The target is a TetR DNA-binding regulatory protein from Lactobacillaceae, annotated as HMG-I and HMG-Y.

Target sequence: MGRKKSFNTDDVLSQIGQIFIKKGYNGTSLDDIVECTGLLRGSLYATFGSKQGMFISALKLSLERSNNQLKWGLLIVAMLEVTSRNKKVYDIVQAWYVEHQNEKIAEKIGLELLKHSGLIE

Starting nanobody, numbered sequentially along the chain: QVQLVESGGGLVQPGGSLRLSCAASGFTFSEYSFNWVRQPPGKGLEWVSAISDDTSETYYADSVEGRFTIIRDNDKKMVYLQMTSLKTEDTAVYYCARVGYEDPDTSLGLPKPEGQGTQVTVSS

Modelled complex:
């Protein structure tokens, strides 16, 4: 438990975020996360609590680090799959939206969705 | 003040059943997921089970899946571990632990127990 494999929490969360972006929230299994991070299931649950917690933590990291690729991918997945049924994710995304609503944010979301879908580069 | 109080342990024969309880106070119960972890004699903590804050997701270590059920009651601020088909290998001190959705600077590892735990002893 105190043994040091050099797992960096930011790197783990980036890996988690990337698999959620690739496969979507509902399409990502715990086994996918174990495989991409190299962490045991117990470590993931002990650290993040649940699949929902892993998503929330990755989303929060992406918003705080200004990582545009991770940020937009996770926001889109959140809006499409998660905000309608998870109050905590709804609140996070709503707070982000309110903070940015004066920046043509609906148009930017639309462009990022087109990129996410592969319809534009 | 944050408190998690485990109870319901005891001495049982192999194949028996127990229900562990975890009473929570001092924090907003519904904002946290919970784990059960255990410490077998002479060994470190090992993860047993987890339940999400909205109760929609439950998870189990392979060694207990099919035999243990984690349950939460948000009204009573209780977490339970229903154990059946107990084996001598399940002998341990059992702790509940809360996990919150925090800033990205979350440390990797098992959650630290906050209570005294409850002893489960499975022996013939």
């Amino acid at each position: 438990m105190g043994r040091k494999k050099s797992f960096n929490t930011d790197d783990v969360l980036s890996q988690i975020g990337q698999i959620f972006i690739k496969k979507g929230y509902n399409g990502t299994s715990l086994d996918d996360i174990v495989e991409c991070t190299g962490l045991l299931r117990g470590s993931l649950y002990a650290t993040f609590g649940s699949k929902q917690g892993m998503f929330i933590s990755a989303l929060k990291l992406s918003l705080e680090r200004s990582n545009n690729q991770l940020k937009w991918g996770l926001l889109i997945v959140a809006m499409l799959e998660v905000t309608s049924r998870n109050k905590k994710v709804y609140d996070i995304v709503q707070a982000w939206y309110v903070e940015h609503q004066n920046e043509k944010i609906a148009e930017k979301i639309g462009l990022e969705l087109l990129k996410h879908s592969g319809l534009i580069e | 003040q944050v408190q998690l109080v485990e109870s319901g342990g005891g001495l049982v024969q192999p194949g028996g059943s127990l229900r562990l309880s975890c009473a929570a106070s001092g924090f907003t119960f519904s904002e946290y997921s919970f784990n059960w972890v255990r410490q077998p004699p002479g060994k470190g903590l090992e993860w047993v089970s987890a339940i999400s804050d909205d109760t929609s997701e439950t998870y189990y270590a392979d060694s207990v899946e099919g035999r243990f059920t984690i349950i939460r009651d948000n009204d009573k601020k209780m977490v339970y571990l229903q154990m059946t088909s107990l084996k001598t290998e399940d002998t341990a001190v059992y702790y509940c632990a809360r996990v919150g959705y925090e800033d990205p600077d979350t440390s990797l590892g098992l959650p630290k127990p906050e209570g005294q735990g409850t002893q489960v002893t499975v022996s013939s």

All structures and binding outcomes here are computed predictions, not measurements.

The first design carries Y32H, N35D and S107V, and is predicted to bind far worse than the starting nanobody, which remains the working design. The original residues only graze the target: Y32 at K88, N35 at Y45 and A46, and S107 at T9 and T47. The mutant has no reliable bound structure. Burying a charge at position 35 could be costly, but the mutations cannot be separated.

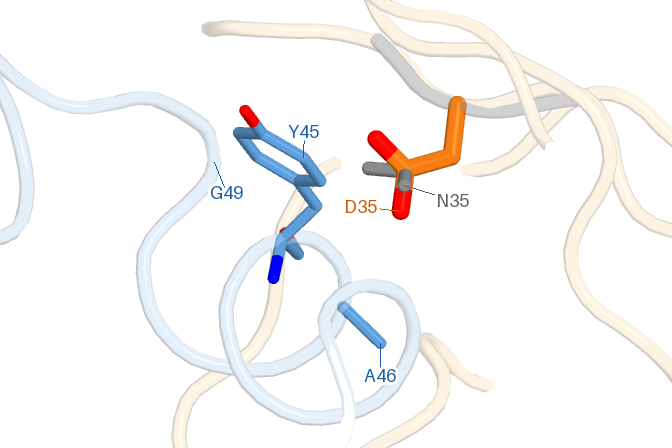
N35D overlaid on the earlier pose near target Y45, A46 and G49, with the old side chain gray, the new one orange and target residues blue. Only one of the repeated predictions is pictured each time, with dashes for its possible hydrogen bonds; only those that persist from model to model count as bonds in the text.

For the binder carrying Y59W, predicted association is strongly disfavored relative to the working design. Binder Y59 rests against target Y45, whereas the tryptophan variant cannot be placed with confidence. The site probably accommodates a phenol ring but not the larger indole.

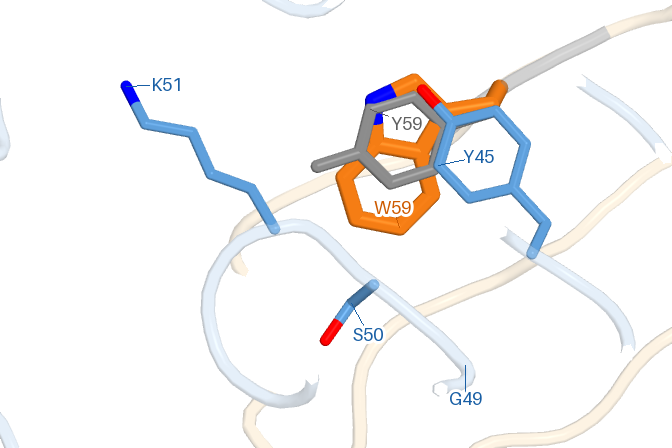
Y59W overlaid on the earlier pose, with target Y45, G49, S50 and K51.

All told, the Y32R and A50G variant is predicted to bind more weakly. Binder A50 originally packs against target Y45 and binder Y32 brushes target K88; the new contacts are uncertain. Glycine removes a packing methyl group and arginine brings positive charge near a lysine, so either could be responsible.

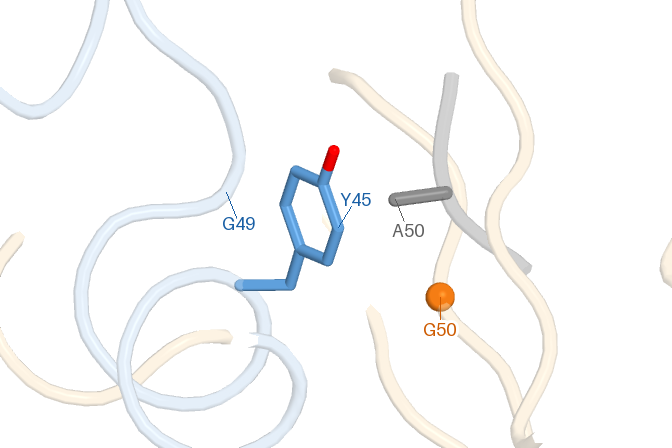
A50G beside target Y45 and G49.

With T106P, computed binding comes out about equal to the working design. A hydrogen bond from the binder backbone to target T9 gives way to a glancing contact. Proline has no amide hydrogen to donate, but the bond seems dispensable here. T106 stays.

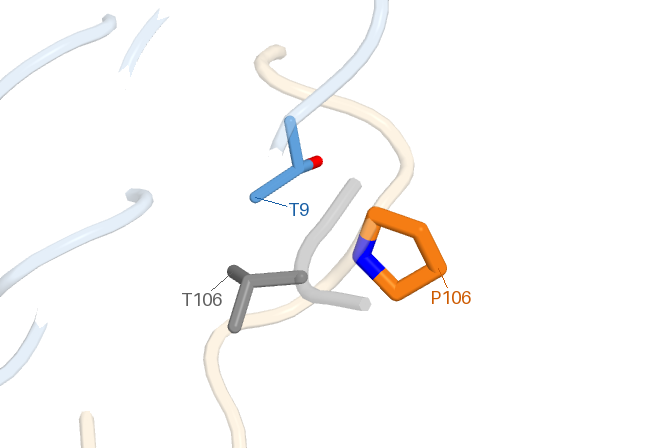
T106P near target T9, with the old binder overlaid on the new pose.

Taken on its own, E102D appears binding-neutral in the model. Binder E102 just reaches target K60, and D102 hydrogen-bonds to it through the binder backbone. Shortening the side chain while keeping its charge brings no evident benefit, and the mutation is dropped.

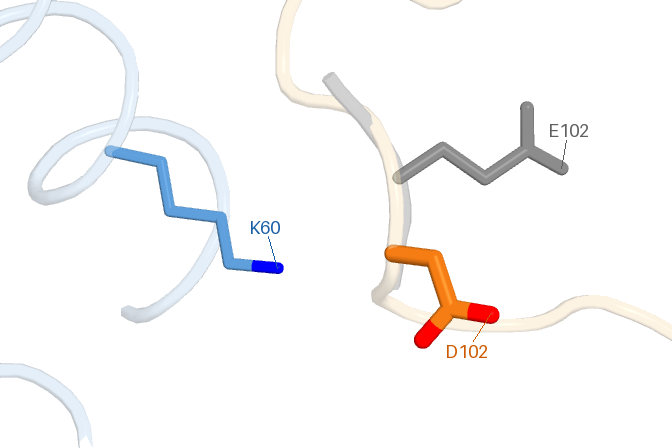
E102D beside target K60.

Against the working design, S52M is predicted to be far worse. Binder S52 lightly contacts target S50, and the methionine variant finds no dependable binding position. A light contact need not mean spare room: the serine may occupy a gap too tight for a long side chain.

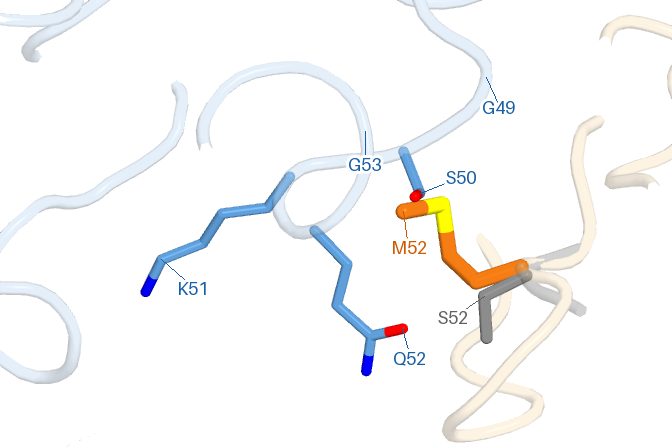
S52M overlaid on the earlier pose, with target G49 through G53.

For the binder carrying S56K and E57M, modelled association is heavily disfavored. In the working design, S56 hydrogen-bonds to target Q52, and E57 to target Y25 and the backbone of K51 and Q52. The mutant complex is poorly defined. Methionine cannot reproduce a carboxylate's hydrogen bonds, and lysine adds positive charge near target K51, so both are plausible causes.

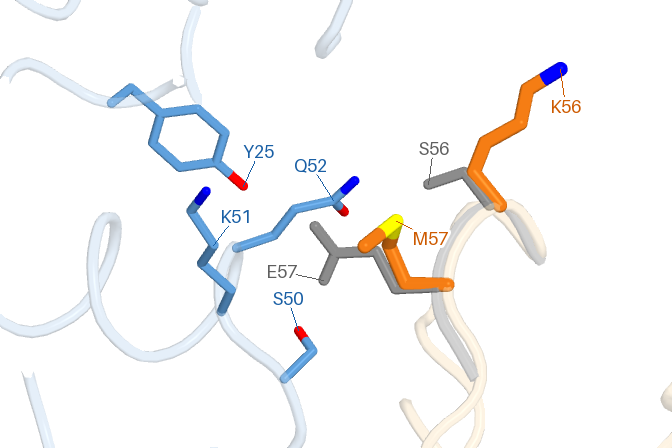
S56K and E57M overlaid on the earlier pose, with target Y25, S50, K51 and Q52.

Overall, the T106P and P111G variant is expected to bind no differently, and the working design is unchanged. P106 trades the backbone hydrogen bond to target T9 for packing against it, while G111 loses the proline's contact with target A46. These changes may offset each other, or both may matter little.

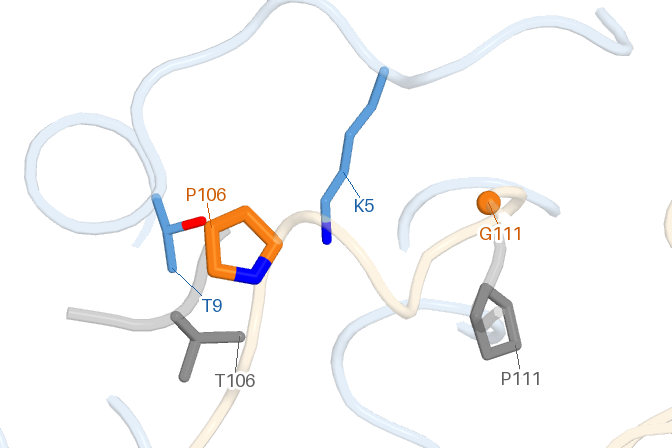
T106P and P111G with target K5 and T9, the old binder overlaid on the new pose.

With E31F, Y32Q and D53T, predicted binding comes out much weaker. All three original residues meet target K88: E31 by a backbone hydrogen bond, Y32 marginally and D53 by a salt bridge. No trustworthy structure emerges for the mutant. Removing two acids around this lysine is a likely cause, though no single mutation is isolated.

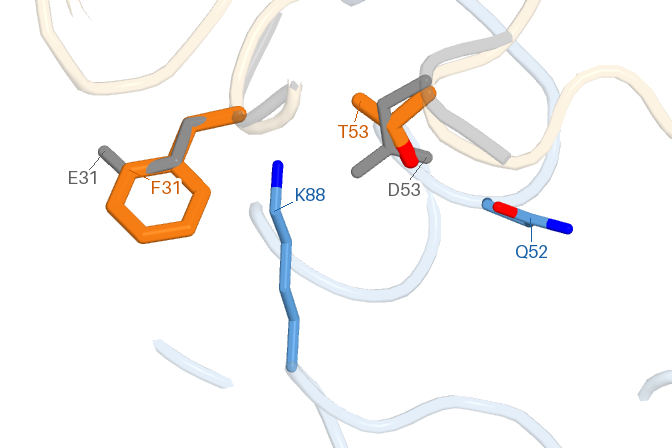
E31F and D53T overlaid on the earlier pose, with target Q52 and K88.

Taken together, S33L and D53T appear to strongly disfavor binding in the model. Binder S33 originally lies against target G49 and binder D53 pairs with target K88; their replacements have no reliable placement. Leucine may crowd the glycine, and threonine cannot form a salt bridge. D53T is shared with the previous design but is not tested alone.

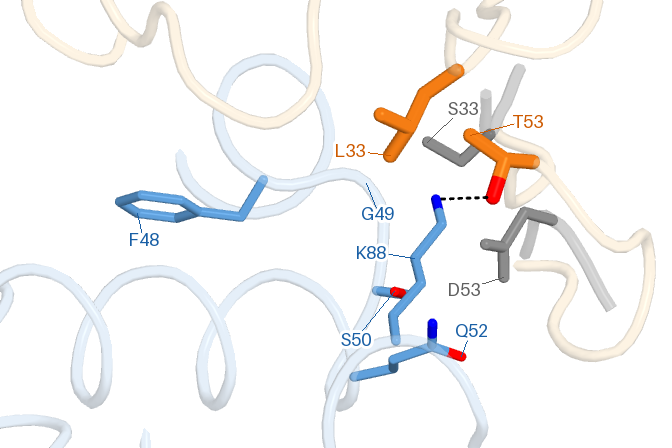
S33L and D53T with target F48, G49, S50, Q52 and K88.

Relative to the working design, E102Y with L108V is predicted to be better. Where E102 only grazes target K60, Y102 packs against target T9, L13, S57 and L61, and hydrogen-bonds to D10 and, through its own backbone, to S57. V108 keeps the contact with target F7 and exchanges T47 and F48 for T9 and L39. Binder Y101 also gains a hydrogen bond to target K88. An aromatic ring plausibly suits this partly nonpolar surface better than an acid, although valine may contribute too. Both mutations enter the working design.

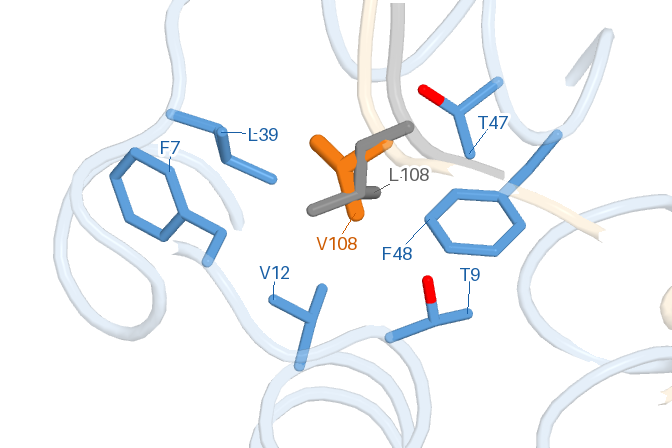
L108V among target F7, T9, V12, L39, T47 and F48.

For the binder carrying A50W, G100F and Y102T, computed association is far less favorable than for the new working design. The bound arrangement becomes uncertain. Large rings replace A50, which sits against target Y45, and G100, which skims target T47 and F48, while threonine is probably too short to keep the broad contacts of Y102. Crowding, lost packing or both could explain the result.

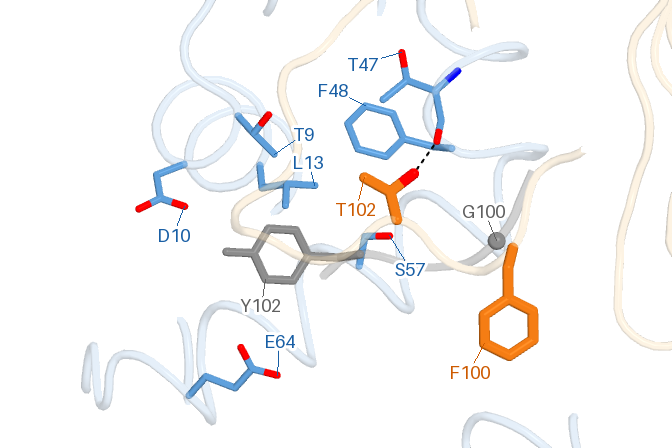
Y102T and G100F with target T9, D10, L13, T47, F48, S57 and E64.

All told, the Y59W and V99I variant is predicted to bind much more weakly. In the working design, Y59 packs against target Y45 and S50 and hydrogen-bonds to the K51 backbone, while V99 covers target A46, F48 and G49. The mutant's contacts cannot be assigned. Y59W is already damaging alone, so this says little about isoleucine at position 99.

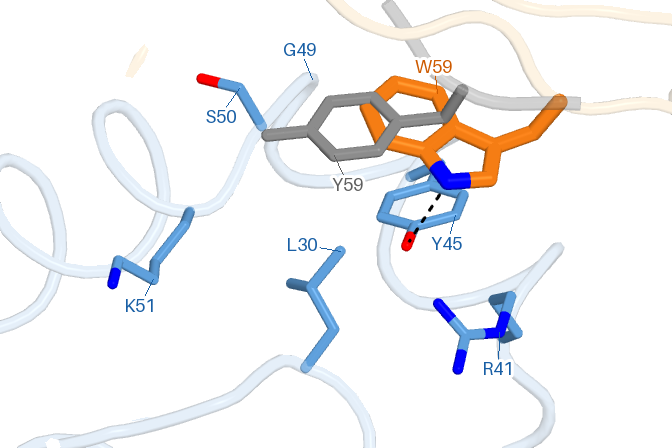
Y59W with target L30, R41, Y45, G49, S50 and K51.

With L110F and P113M, modelled binding comes out level with the working design. Binder L110 brushes target G42 and A46, whereas F110 packs against A46, and binder N35 gains a hydrogen bond to the target Y45 backbone. Position 113 makes no lasting contact as either residue. The added contacts bring no clear advantage, and neither mutation is kept.

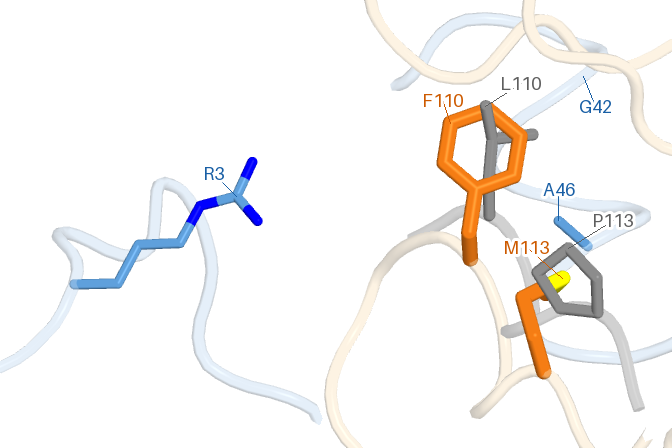
L110F and P113M with target R3, G42 and A46.

On its own, S107Y appears neutral for predicted binding and is not adopted. Like the serine, the tyrosine only grazes target T9 and T47, adding a light touch on R3. Binder Y102 gains a hydrogen bond to target R65 and binder T106 packs against target T9, but the new ring seems too loosely engaged to help.

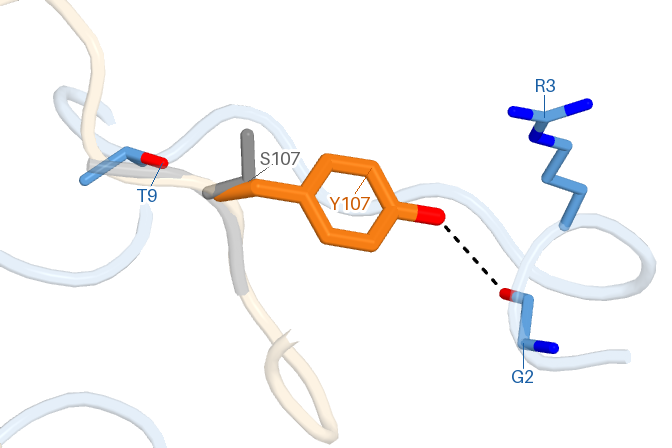
S107Y near target G2, R3 and T9.

Against the working design, the combination of G100D, D105P and S107Y is predicted to be better. D105 has no steady contact, but P105 packs against target T47 and hydrogen-bonds through its backbone to T9. Y107 now lies against target F7 and N8, with its own backbone bond to T9. D100 gives up the glycine's faint contacts with target T47 and F48.

Elsewhere, binder N35 bonds to the target Y45 backbone, and binder Y101 gains target F48 and S57 while losing its packing against K88. Binder V99 and Y102 lose their packing against target A46 and L13, respectively. Since S107Y alone is neutral, proline may stiffen the loop in a shape that seats the tyrosine, though D100 could also contribute. All three mutations are carried forward.

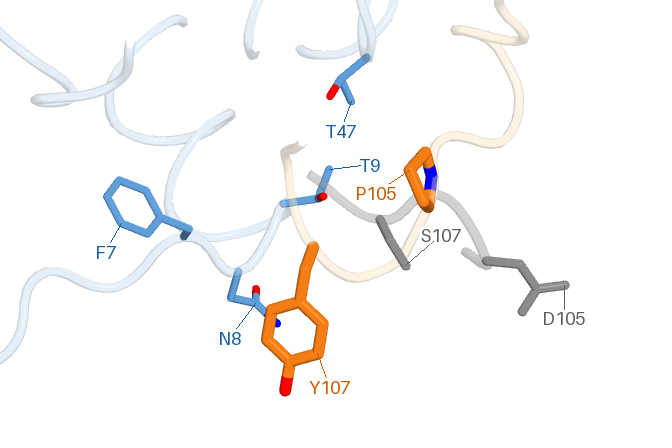
S107Y and D105P with target F7, N8, T9 and T47.

For the binder carrying D54Y, E57I and Y59W, predicted association is sharply disfavored. In the working design, D54 grazes target Q52, E57 packs against it, and Y59 rests on target Y45 and S50. The mutant yields no convincing complex. Y59W may suffice to explain this, and replacing two acids beside a polar glutamine may add to the cost.

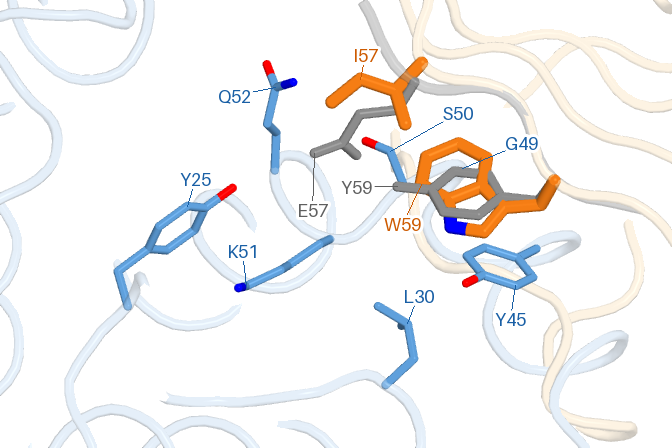
Y59W and E57I overlaid on the earlier pose, with target Y25, L30, Y45 and G49 through Q52.

Overall, the S33A variant is predicted to bind more strongly, and it becomes the working design. A33 packs against target G49 as the serine does. Binder N35 gains a hydrogen bond to the target A46 backbone, binder W47 packs against A46, and binder E57 bonds to target Q52, while binder Y101 loses its bond to target K88. Removing a hydroxyl that is costly to bury may let the surfaces settle closer.

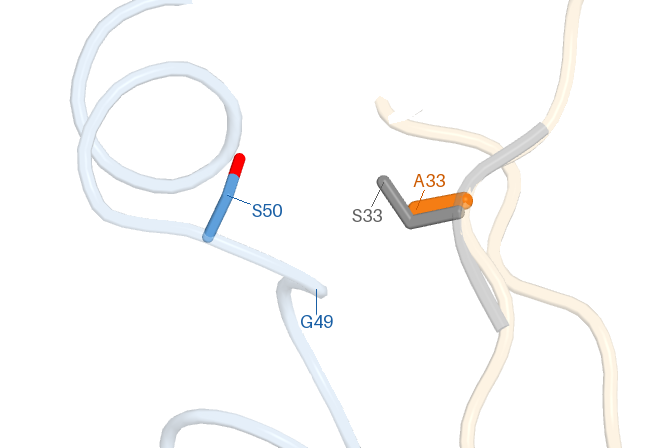
S33A beside target G49 and S50.

The best design combines S33A, G100D, E102Y, D105P, S107Y and L108V. It is predicted to bind far better than the starting nanobody, with a confidently modelled interface.

Final sequence: QVQLVESGGGLVQPGGSLRLSCAASGFTFSEYAFNWVRQPPGKGLEWVSAISDDTSETYYADSVEGRFTIIRDNDKKMVYLQMTSLKTEDTAVYYCARVDYYDPPTYVGLPKPEGQGTQVTVSS

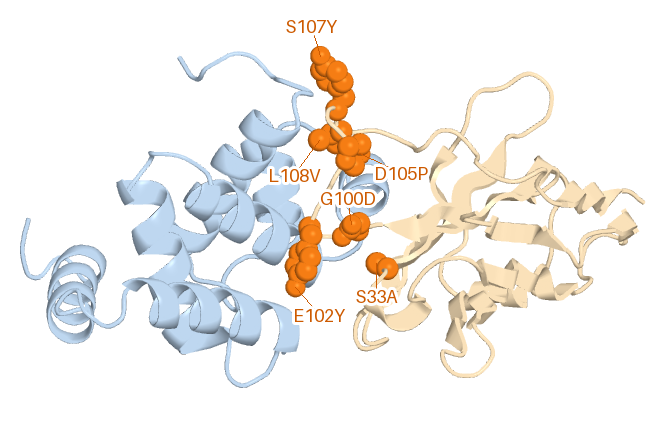
The final complex, with the target pale blue, the binder pale orange and side chains that differ from the start as orange spheres.

The predictions favor a close fit over target Y45 through S50: small binder residues at 33, 50 and 52, with alanine preferred to serine at 33, and W47, Y59 and V99 packing around them. They also favor retaining the polar partners, namely binder N35 for the target Y45 and A46 backbone, binder D54, S56 and E57 around target Q52, and the binder acids E31 and D53 for target K88. Much of this rests on contacts and combined mutations.

In the binder's long loop, the predictions favor aromatic and compact nonpolar side chains. Y101 covers target F48, G53 and I56, and Y102 finishes against target I56, K60 and K88, although its partners vary between designs. P104, P105, Y107 and V108 pack around target N8, T9, T47 and F48, while the binder backbone from 105 to 108 hydrogen-bonds to target T9. Substitutions tried at 106, 110, 111 and 113 are tolerated without gain. The predictions argue most directly against tryptophan at 59 and methionine at 52 and, less certainly, against bulk at 33 or 50 and removal of the polar groups facing target Q52 and K88.